Researcher: Which surface of the phage PhiH1 repressor protein, from Natrialbaceae, does this 90-residue minibinder cover?

The target sequence is: MRTHASWMSKNDDRILEYLAHHGPQRALELRSALADRSAALDFRPMYLQKRLEILADAGLVSYDGLKYDVSSRGRAYLAGEFDASTLSRRRSS

The starting binder is: QLSPEAKKILQKYIKIAKKIVSAQFKDFIKRNPEKGKGLALRRKGFARFMLEDEAQKLQKKGKSLKEIAKKLKKTVVSLSKYNEKMLKEQ

Computed backbone of the complex, before any changes:
């Protein structure tokens, strides 16, 4: 079972799940794909980008300059093998 | 789905936005190369995403190439201001 952290949105699970199942996606592709799956996932671009940035800062997704993908830590989170609540809520500088 | 002409305009403004990000993040990258490069890279991707989405929306609304170019230029300015606000928090 996943340990959902208080800093996470429930939408983060949908983002991570999609990336895990479909591989790396451009943000535009991801936005379109999520919107096609559900009206509740028809995110505004600014909102989706904000979640992707938060997930990247937490190490749950990676970005290669074009596409986002779920990281090894993100896969462990989805499998219930990583407790995201143990992460710092603020970035270390 | 964008016409070839709209794609050219879009690529022009994506290039401009990326150059602005590089300039804005220069000092931060000097202080923290790994984090600064990562953040700059994501900000460039964000610019691409916002400009692509907006160009597609405007074409769907039947806007002219001139109107698309004008709106994308305004979006580049707005993205630059957002980047400055975010950098102030770093």
């Amino acid at each position: 079972m996943r340990t959902h952290a208080s800093w996470m949105s429930k939408n983060d699970d949908r983002i991570l799940e999609y990336l895990a199942h479909h591989g790396p996606q451009r943000a535009l592709e991801l936005r379109s794909a999520l919107a096609d799956r559900s009206a509740a996932l028809d995110f505004r671009p600014m909102y989706l980008q904000k979640r992707l940035e938060i997930l990247a800062d937490a190490g749950l997704v990676s970005y290669d300059g074009l596409k986002y993908d779920v990281s090894s830590r993100g896969r462990a989170y989805l499998a219930g093998e990583f407790d995201a609540s143990t992460l710092s809520r603020r970035r270390s500088s | 789905q964008l016409s070839p002409e709209a794609k050219k305009i879009l690529q022009k403004y994506i290039k401009i936005a990326k150059k602005i990000v590089s300039a804005q993040f220069k000092d931060f990258i000097k202080r923290n190369p790994e984090k600064g490069k990562g953040l700059a890279l994501r900000r460039k991707g964000f610019a691409r995403f916002m400009l692509e989405d907006e160009a597609q929306k405007l074409q769907k609304k039947g806007k002219s190439l001139k109107e698309i170019a004008k709106k994308l230029k305004k979006t580049v300015v707005s993205l630059s201001k957002y980047n400055e606000k975010m950098l102030k928090e770093q």

Modeller: It covers a mostly helical surface, using its own second helix. The target offers nonpolar side chains such as Leu28, Pro45 and Met46, along with the ring of Tyr63 on a strand. Arg26 and Arg31 make one side of the site positive, while Glu53 and Asp57 make the other negative. All structures and effects on binding described here are computed rather than measured.

Researcher: Each step mutates the reference, meaning the best binder so far. What does p.Arg43His/p.Gln90Asp do?

Modeller: Predicted affinity is lower. Binder Arg43 forms a salt bridge with target Glu53, whereas histidine only grazes Glu53 and Arg91. Asp90, at the binder's tail, gains a salt bridge to target Arg91, and binder Arg42 picks up target Tyr68. Neither mutation can be blamed separately.

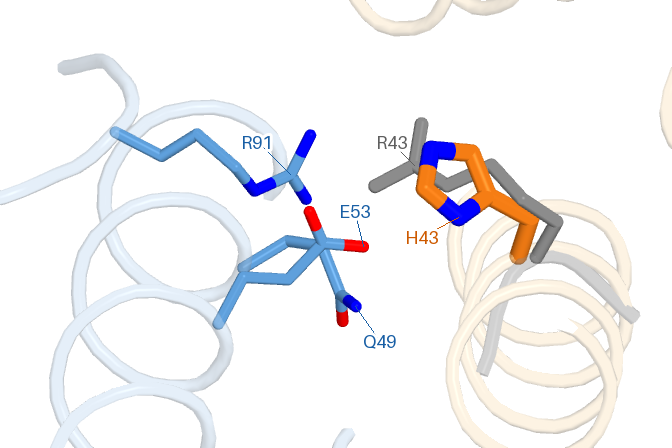
Binder p.Arg43His with target Gln49, Glu53 and Arg91; close-ups show the old side chain in gray, the new in orange and target residues in blue. In every panel, a dashed line is a polar contact in that particular model; the discussion ignores those that don't recur across predictions.

Researcher: What about p.Gly45Met/p.Glu52Gln?

Modeller: Predicted affinity is much lower. Binder Gln52 still rests on target Leu28 but, being neutral, loses the salt bridge to Arg26. Binder Met45 brushes target Tyr63 and Gly65, which binder Leu41 now leaves, and binder Arg42 loses target Ala56. Lost charge, added bulk or both could be responsible.

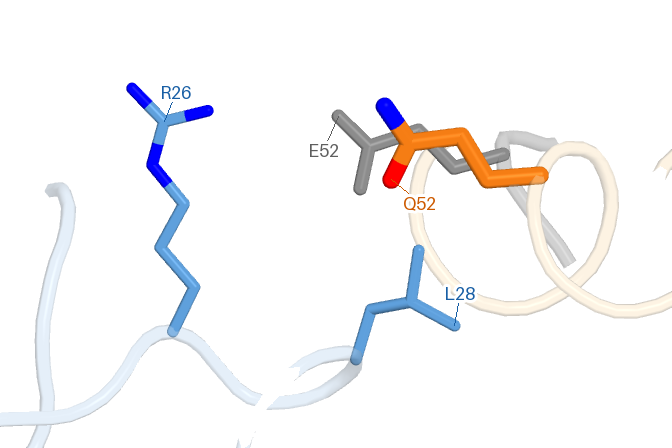
Binder p.Glu52Gln with target Arg26 and Leu28.

Researcher: How does p.Arg42Lys fare?

Modeller: Predicted affinity is about unchanged, so the reference stays. Binder Arg42 lies against target Glu53, Ala56 and Tyr63 and forms salt bridges with Glu53 and Asp57. Lysine keeps only Tyr63, which binder Leu41 loses. The contacts don't explain this tolerance, though a positive charge near the acidic patch may be enough.

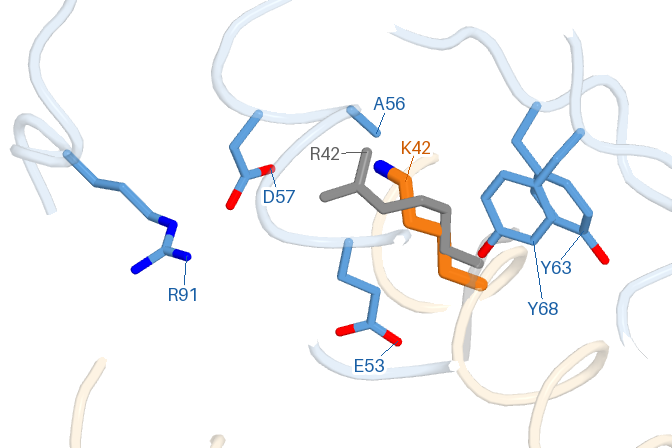
Binder p.Arg42Lys among target Glu53, Ala56, Asp57, Tyr63, Tyr68 and Arg91.

Researcher: And p.Phe49Ile?

Modeller: It gives far lower predicted affinity. Binder Phe49 nestles among target Ala27, Leu28, Arg31, Pro45, Leu48 and Gln49. With isoleucine, the binder cannot be placed reliably. A shorter, branched side chain probably cannot fill the space the ring occupies.

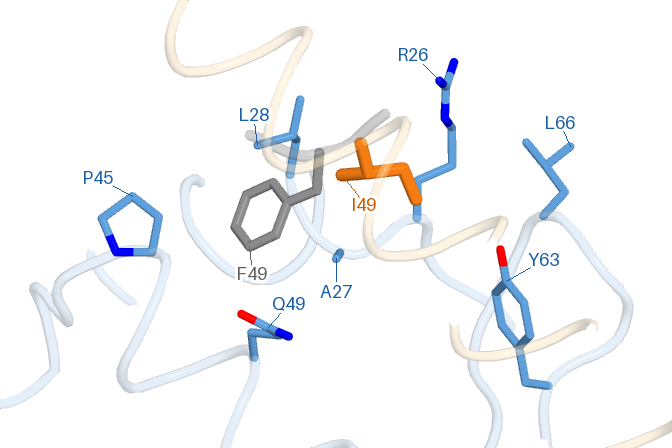
Binder p.Phe49Ile with target residues including Ala27, Leu28, Pro45 and Gln49.

Researcher: What happens with p.Phe46Thr/p.Phe49Leu?

Modeller: Predicted affinity drops steeply. In the reference, binder Phe46 leans on target Met46 and Gln49, a helical turn from binder Phe49. Without these rings, no dependable bound arrangement emerges. Lost nonpolar packing is a plausible cause, but the share of each mutation is unknown.

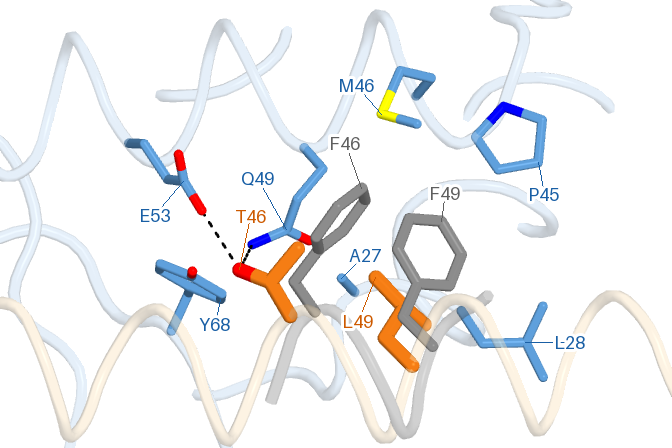
Binder p.Phe46Thr/p.Phe49Leu with target residues including Leu28, Pro45, Met46 and Gln49.

Researcher: What is the effect of p.Arg43Phe?

Modeller: Predicted affinity is lower. The salt bridge to target Glu53 disappears, and phenylalanine finds no lasting partner. A nonpolar ring may be poorly suited to this position beside a charged surface.

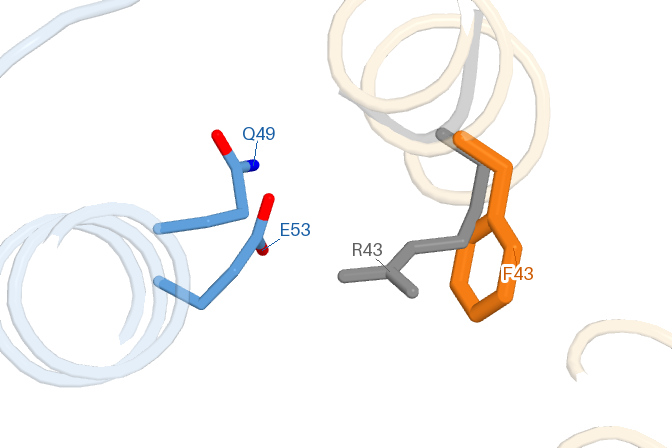
Binder p.Arg43Phe with target Gln49 and Glu53.

Researcher: And p.Lys35Gln/p.Phe49Ile?

Modeller: The pair has much lower predicted affinity. Binder Lys35, earlier in the second helix, has no consistent target contact, and the variant's placement is uncertain. Since p.Phe49Ile alone behaves similarly, it is enough to account for the result.

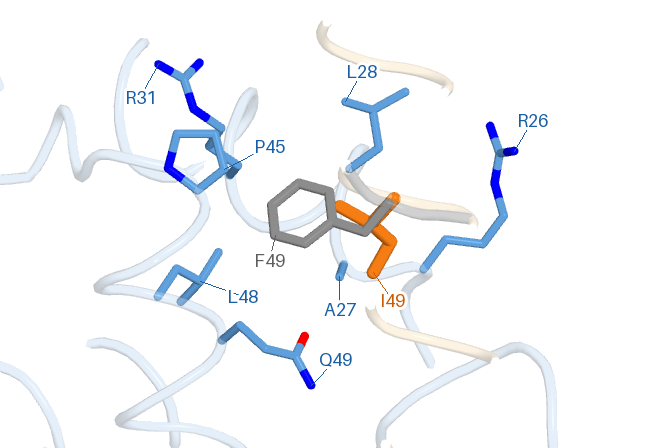
Binder p.Phe49Ile, laid onto the reference's pose, with target residues including Leu28, Arg31, Pro45 and Leu48.

Researcher: What does p.Gly45Val do?

Modeller: It lowers predicted affinity sharply. Binder Gly45 only skims target Tyr63, yet valine leaves no trustworthy model of the complex. Glycine's lack of a side chain may let the helix approach closely, so a faint contact need not mean spare room.

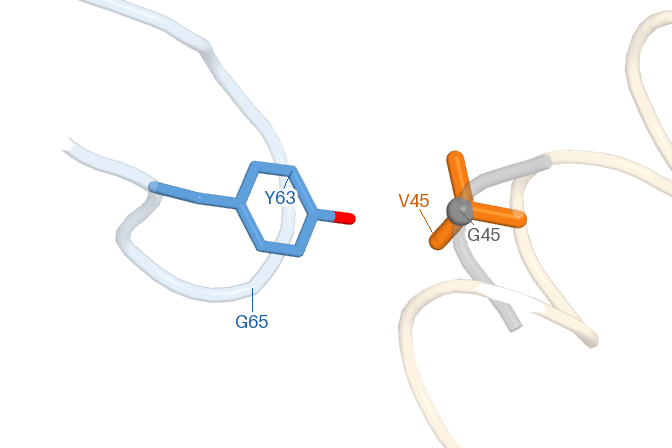
Binder p.Gly45Val with target Tyr63 and Gly65.

Researcher: How about p.Leu41Tyr?

Modeller: Predicted affinity is far lower. Binder Leu41 sits against target Tyr63 and the loop residue Gly65, while tyrosine retains only Gly65. The longer, flatter side chain seems to fit less well against the target's ring.

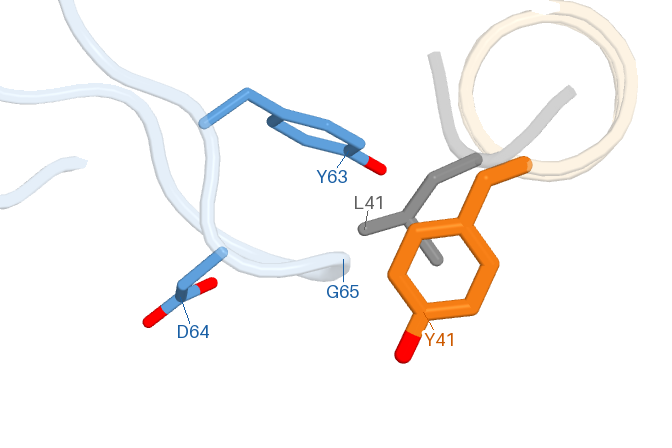
Binder p.Leu41Tyr beside target Tyr63, Asp64 and Gly65.

Researcher: What comes of p.Phe49Pro?

Modeller: Much lower predicted affinity. No reliable pose remains to inspect. Proline removes the ring that lies among target Leu28, Pro45 and their neighbours, and it may also distort the helix, since its backbone nitrogen cannot donate a hydrogen bond.

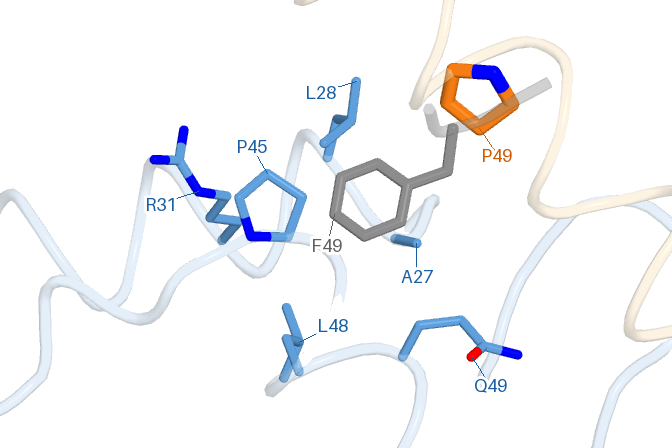
Binder p.Phe49Pro among target Ala27, Leu28, Arg31, Pro45, Leu48 and Gln49.

Researcher: And p.Arg42Glu?

Modeller: Predicted affinity is far lower, and the binder's position becomes uncertain. The mutation puts a negative charge where arginine pairs with target Glu53 and Asp57. Repulsion is a reasonable inference, given that lysine is tolerated.

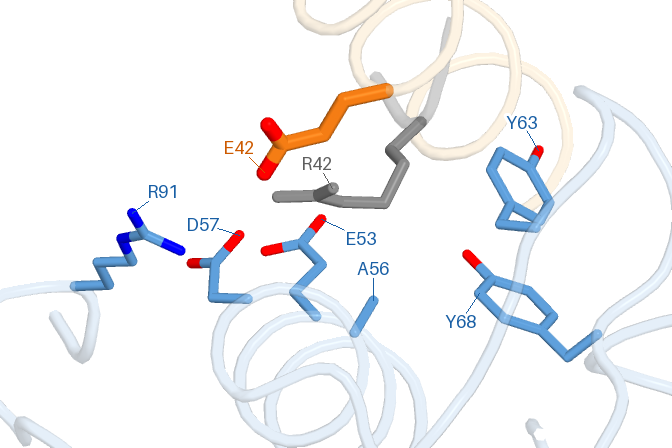
Binder p.Arg42Glu with target residues including Glu53, Ala56, Asp57 and Tyr63.

Researcher: How does p.Glu52Pro compare with the reference?

Modeller: Its predicted affinity is much lower, with no well-defined complex. Binder Glu52 pairs with target Arg26 and touches Leu28. Proline cannot supply that charge and probably disturbs the helix too.

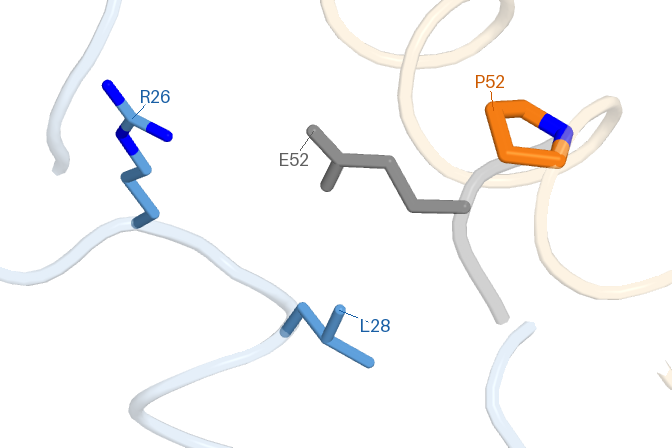
Binder p.Glu52Pro with target Arg26 and Leu28.

Researcher: What about p.Arg43Asn?

Modeller: Predicted affinity is higher, and this variant becomes the reference. Asparagine trades the salt bridge with target Glu53 for a glancing contact. Binder Arg42 gains target Tyr68, while binder Phe49 loses target Gln49. Histidine, phenylalanine and asparagine all give up the bridge, so its loss cannot explain their different outcomes. A small polar side chain may suit this position better than a ring, though the contacts don't settle why.

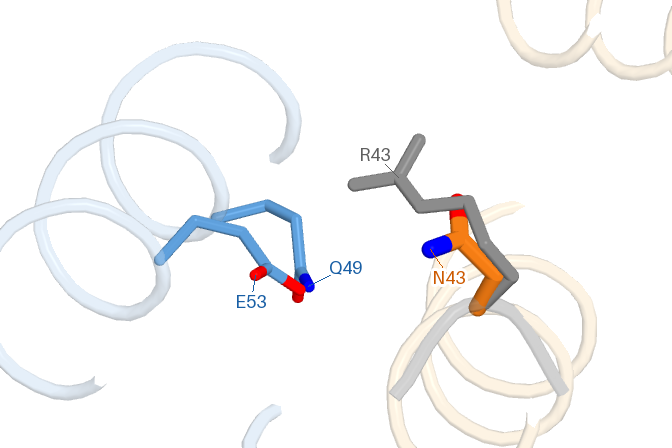
Binder p.Arg43Asn with target Gln49 and Glu53.

Researcher: With Asn43 carried forward, what does p.Gly45Val/p.Phe49Val do?

Modeller: Predicted affinity falls far below the reference, and the pose is unresolved. The pair adds bulk near target Tyr63 and removes the ring beside target Leu28 and Pro45. That agrees with earlier single mutations at both positions, without separating their effects here.

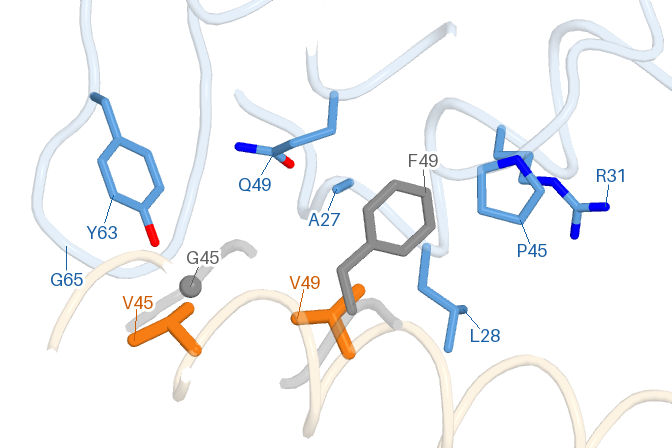
Binder p.Gly45Val/p.Phe49Val with target residues including Leu28, Pro45, Tyr63 and Gly65.

Researcher: And p.Arg42Tyr?

Modeller: It yields much lower predicted affinity. Binder Arg42 lies along target Glu53, Ala56, Tyr63 and Tyr68, with salt bridges to Glu53 and Asp57, whereas the tyrosine variant has no dependable placement. Together with the lysine and glutamate results, this suggests that the acidic patch needs a positive partner.

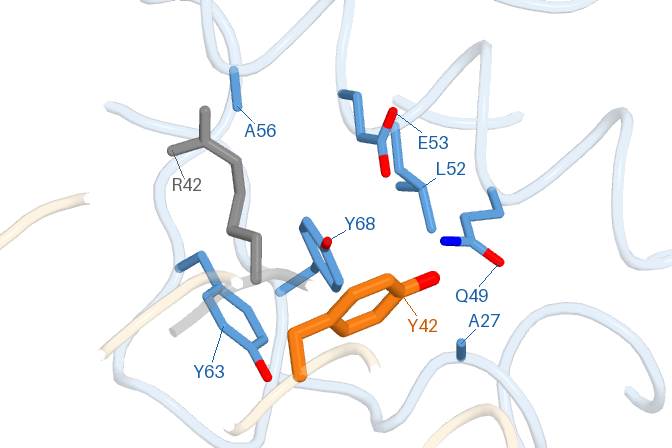
Binder p.Arg42Tyr with target residues including Glu53, Ala56, Tyr63 and Tyr68.

Researcher: How does p.Glu52Phe fare?

Modeller: Predicted affinity is lower. Phenylalanine keeps the contact with target Leu28 but cannot form the salt bridge to Arg26. Binder Arg42 also loses its bridge to target Asp57, and binder Asp53 leaves target Pro45. Binder Arg48 no longer sits near the like charge of target Arg26, but any relief appears insufficient.

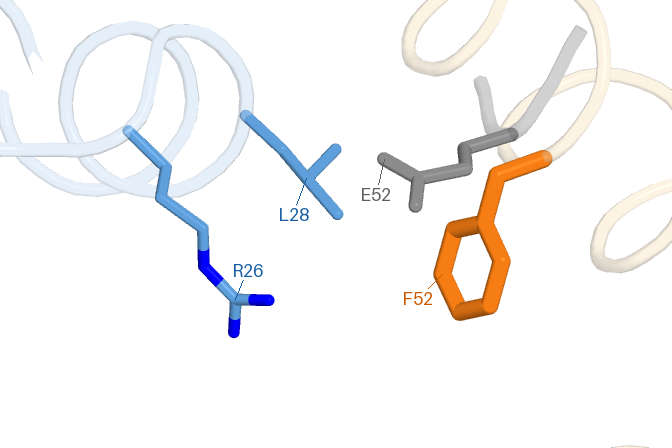
Binder p.Glu52Phe with target Arg26 and Leu28.

Researcher: What happens with p.Gly38Arg/p.Arg42Tyr?

Modeller: The pair has higher predicted affinity, and both mutations join the reference. Binder Gly38 has no regular target contact, but Arg38 forms a salt bridge with target Asp57, despite lying near the positive Arg91. Binder Tyr42 covers target Glu53, Ala56, Asp57 and Tyr63, and hydrogen bonds to Asp57. Binder Arg48 gains target Leu66, and binder Phe49 regains target Gln49.

Tyr42 alone sharply lowers predicted affinity in the same background, so Arg38 makes the difference, probably by supplying the positive charge from one helical turn away. Its effect without Tyr42 is unknown.

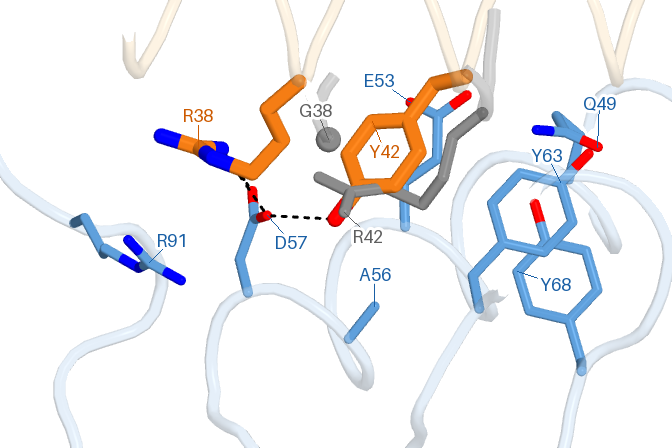
Binder p.Gly38Arg/p.Arg42Tyr with target residues including Glu53, Ala56, Asp57, Tyr63 and Arg91.

Researcher: And p.Asp53Tyr?

Modeller: Predicted affinity is higher, so the mutation is kept. In the reference, binder Asp53 has a salt bridge to target Arg31 and touches Pro45. Tyrosine gives up the bridge and spreads across target Leu28, Arg31 and Pro45, while binder Glu52 leaves Leu28. The broader packing plausibly outweighs the lost charge pair.

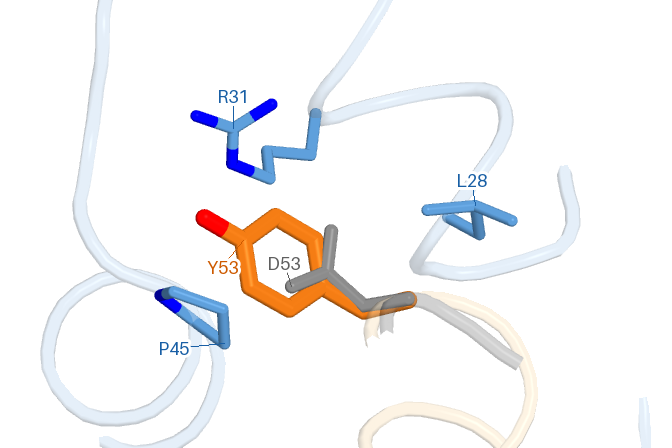
Binder p.Asp53Tyr with target Leu28, Arg31 and Pro45.

Researcher: Which design is best overall?

Modeller: The one carrying p.Gly38Arg/p.Arg42Tyr/p.Arg43Asn/p.Asp53Tyr. Its predicted affinity is far higher than the starting binder's, and its interface is modelled with confidence.

Its sequence is: QLSPEAKKILQKYIKIAKKIVSAQFKDFIKRNPEKGKRLALYNKGFARFMLEYEAQKLQKKGKSLKEIAKKLKKTVVSLSKYNEKMLKEQ

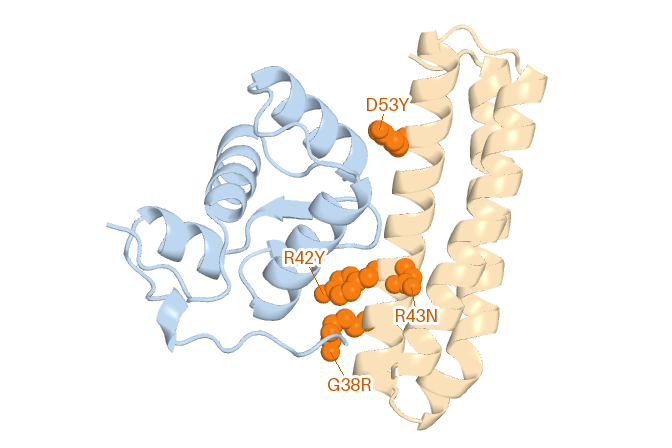
The whole final complex, with the target in pale blue, the binder in pale orange and side chains that differ from the start as orange spheres.

Researcher: What does this target want from a binder?

Modeller: The predictions favor a helix with an aromatic face and complementary charges at either side. Binder Phe49 fills the site around target Leu28 and Pro45, supported by binder Tyr53 and Met50, while binder Phe46 covers target Met46 and Gln49. Binder Arg48 rests on target Leu66. From the binder's third helix, Tyr82 contacts target Met46 and hydrogen bonds to Lys50. No step tests binder positions 48, 50 or 82.

At the target's acidic patch, they favor a positive side chain: arginine or lysine at binder position 42 or, better, Arg38 paired with Tyr42. On the basic side, binder Glu52 suits target Arg26. Near target Tyr63, they favor binder Leu41 and Gly45, and at binder position 43 the small, polar asparagine.

They disfavor smaller aliphatic replacements for binder Phe49, bulk at 45, tyrosine at 41, phenylalanine at 43, loss of the negative charge at 52, proline within the contact helix, and leaving the target's acidic patch without a positive partner.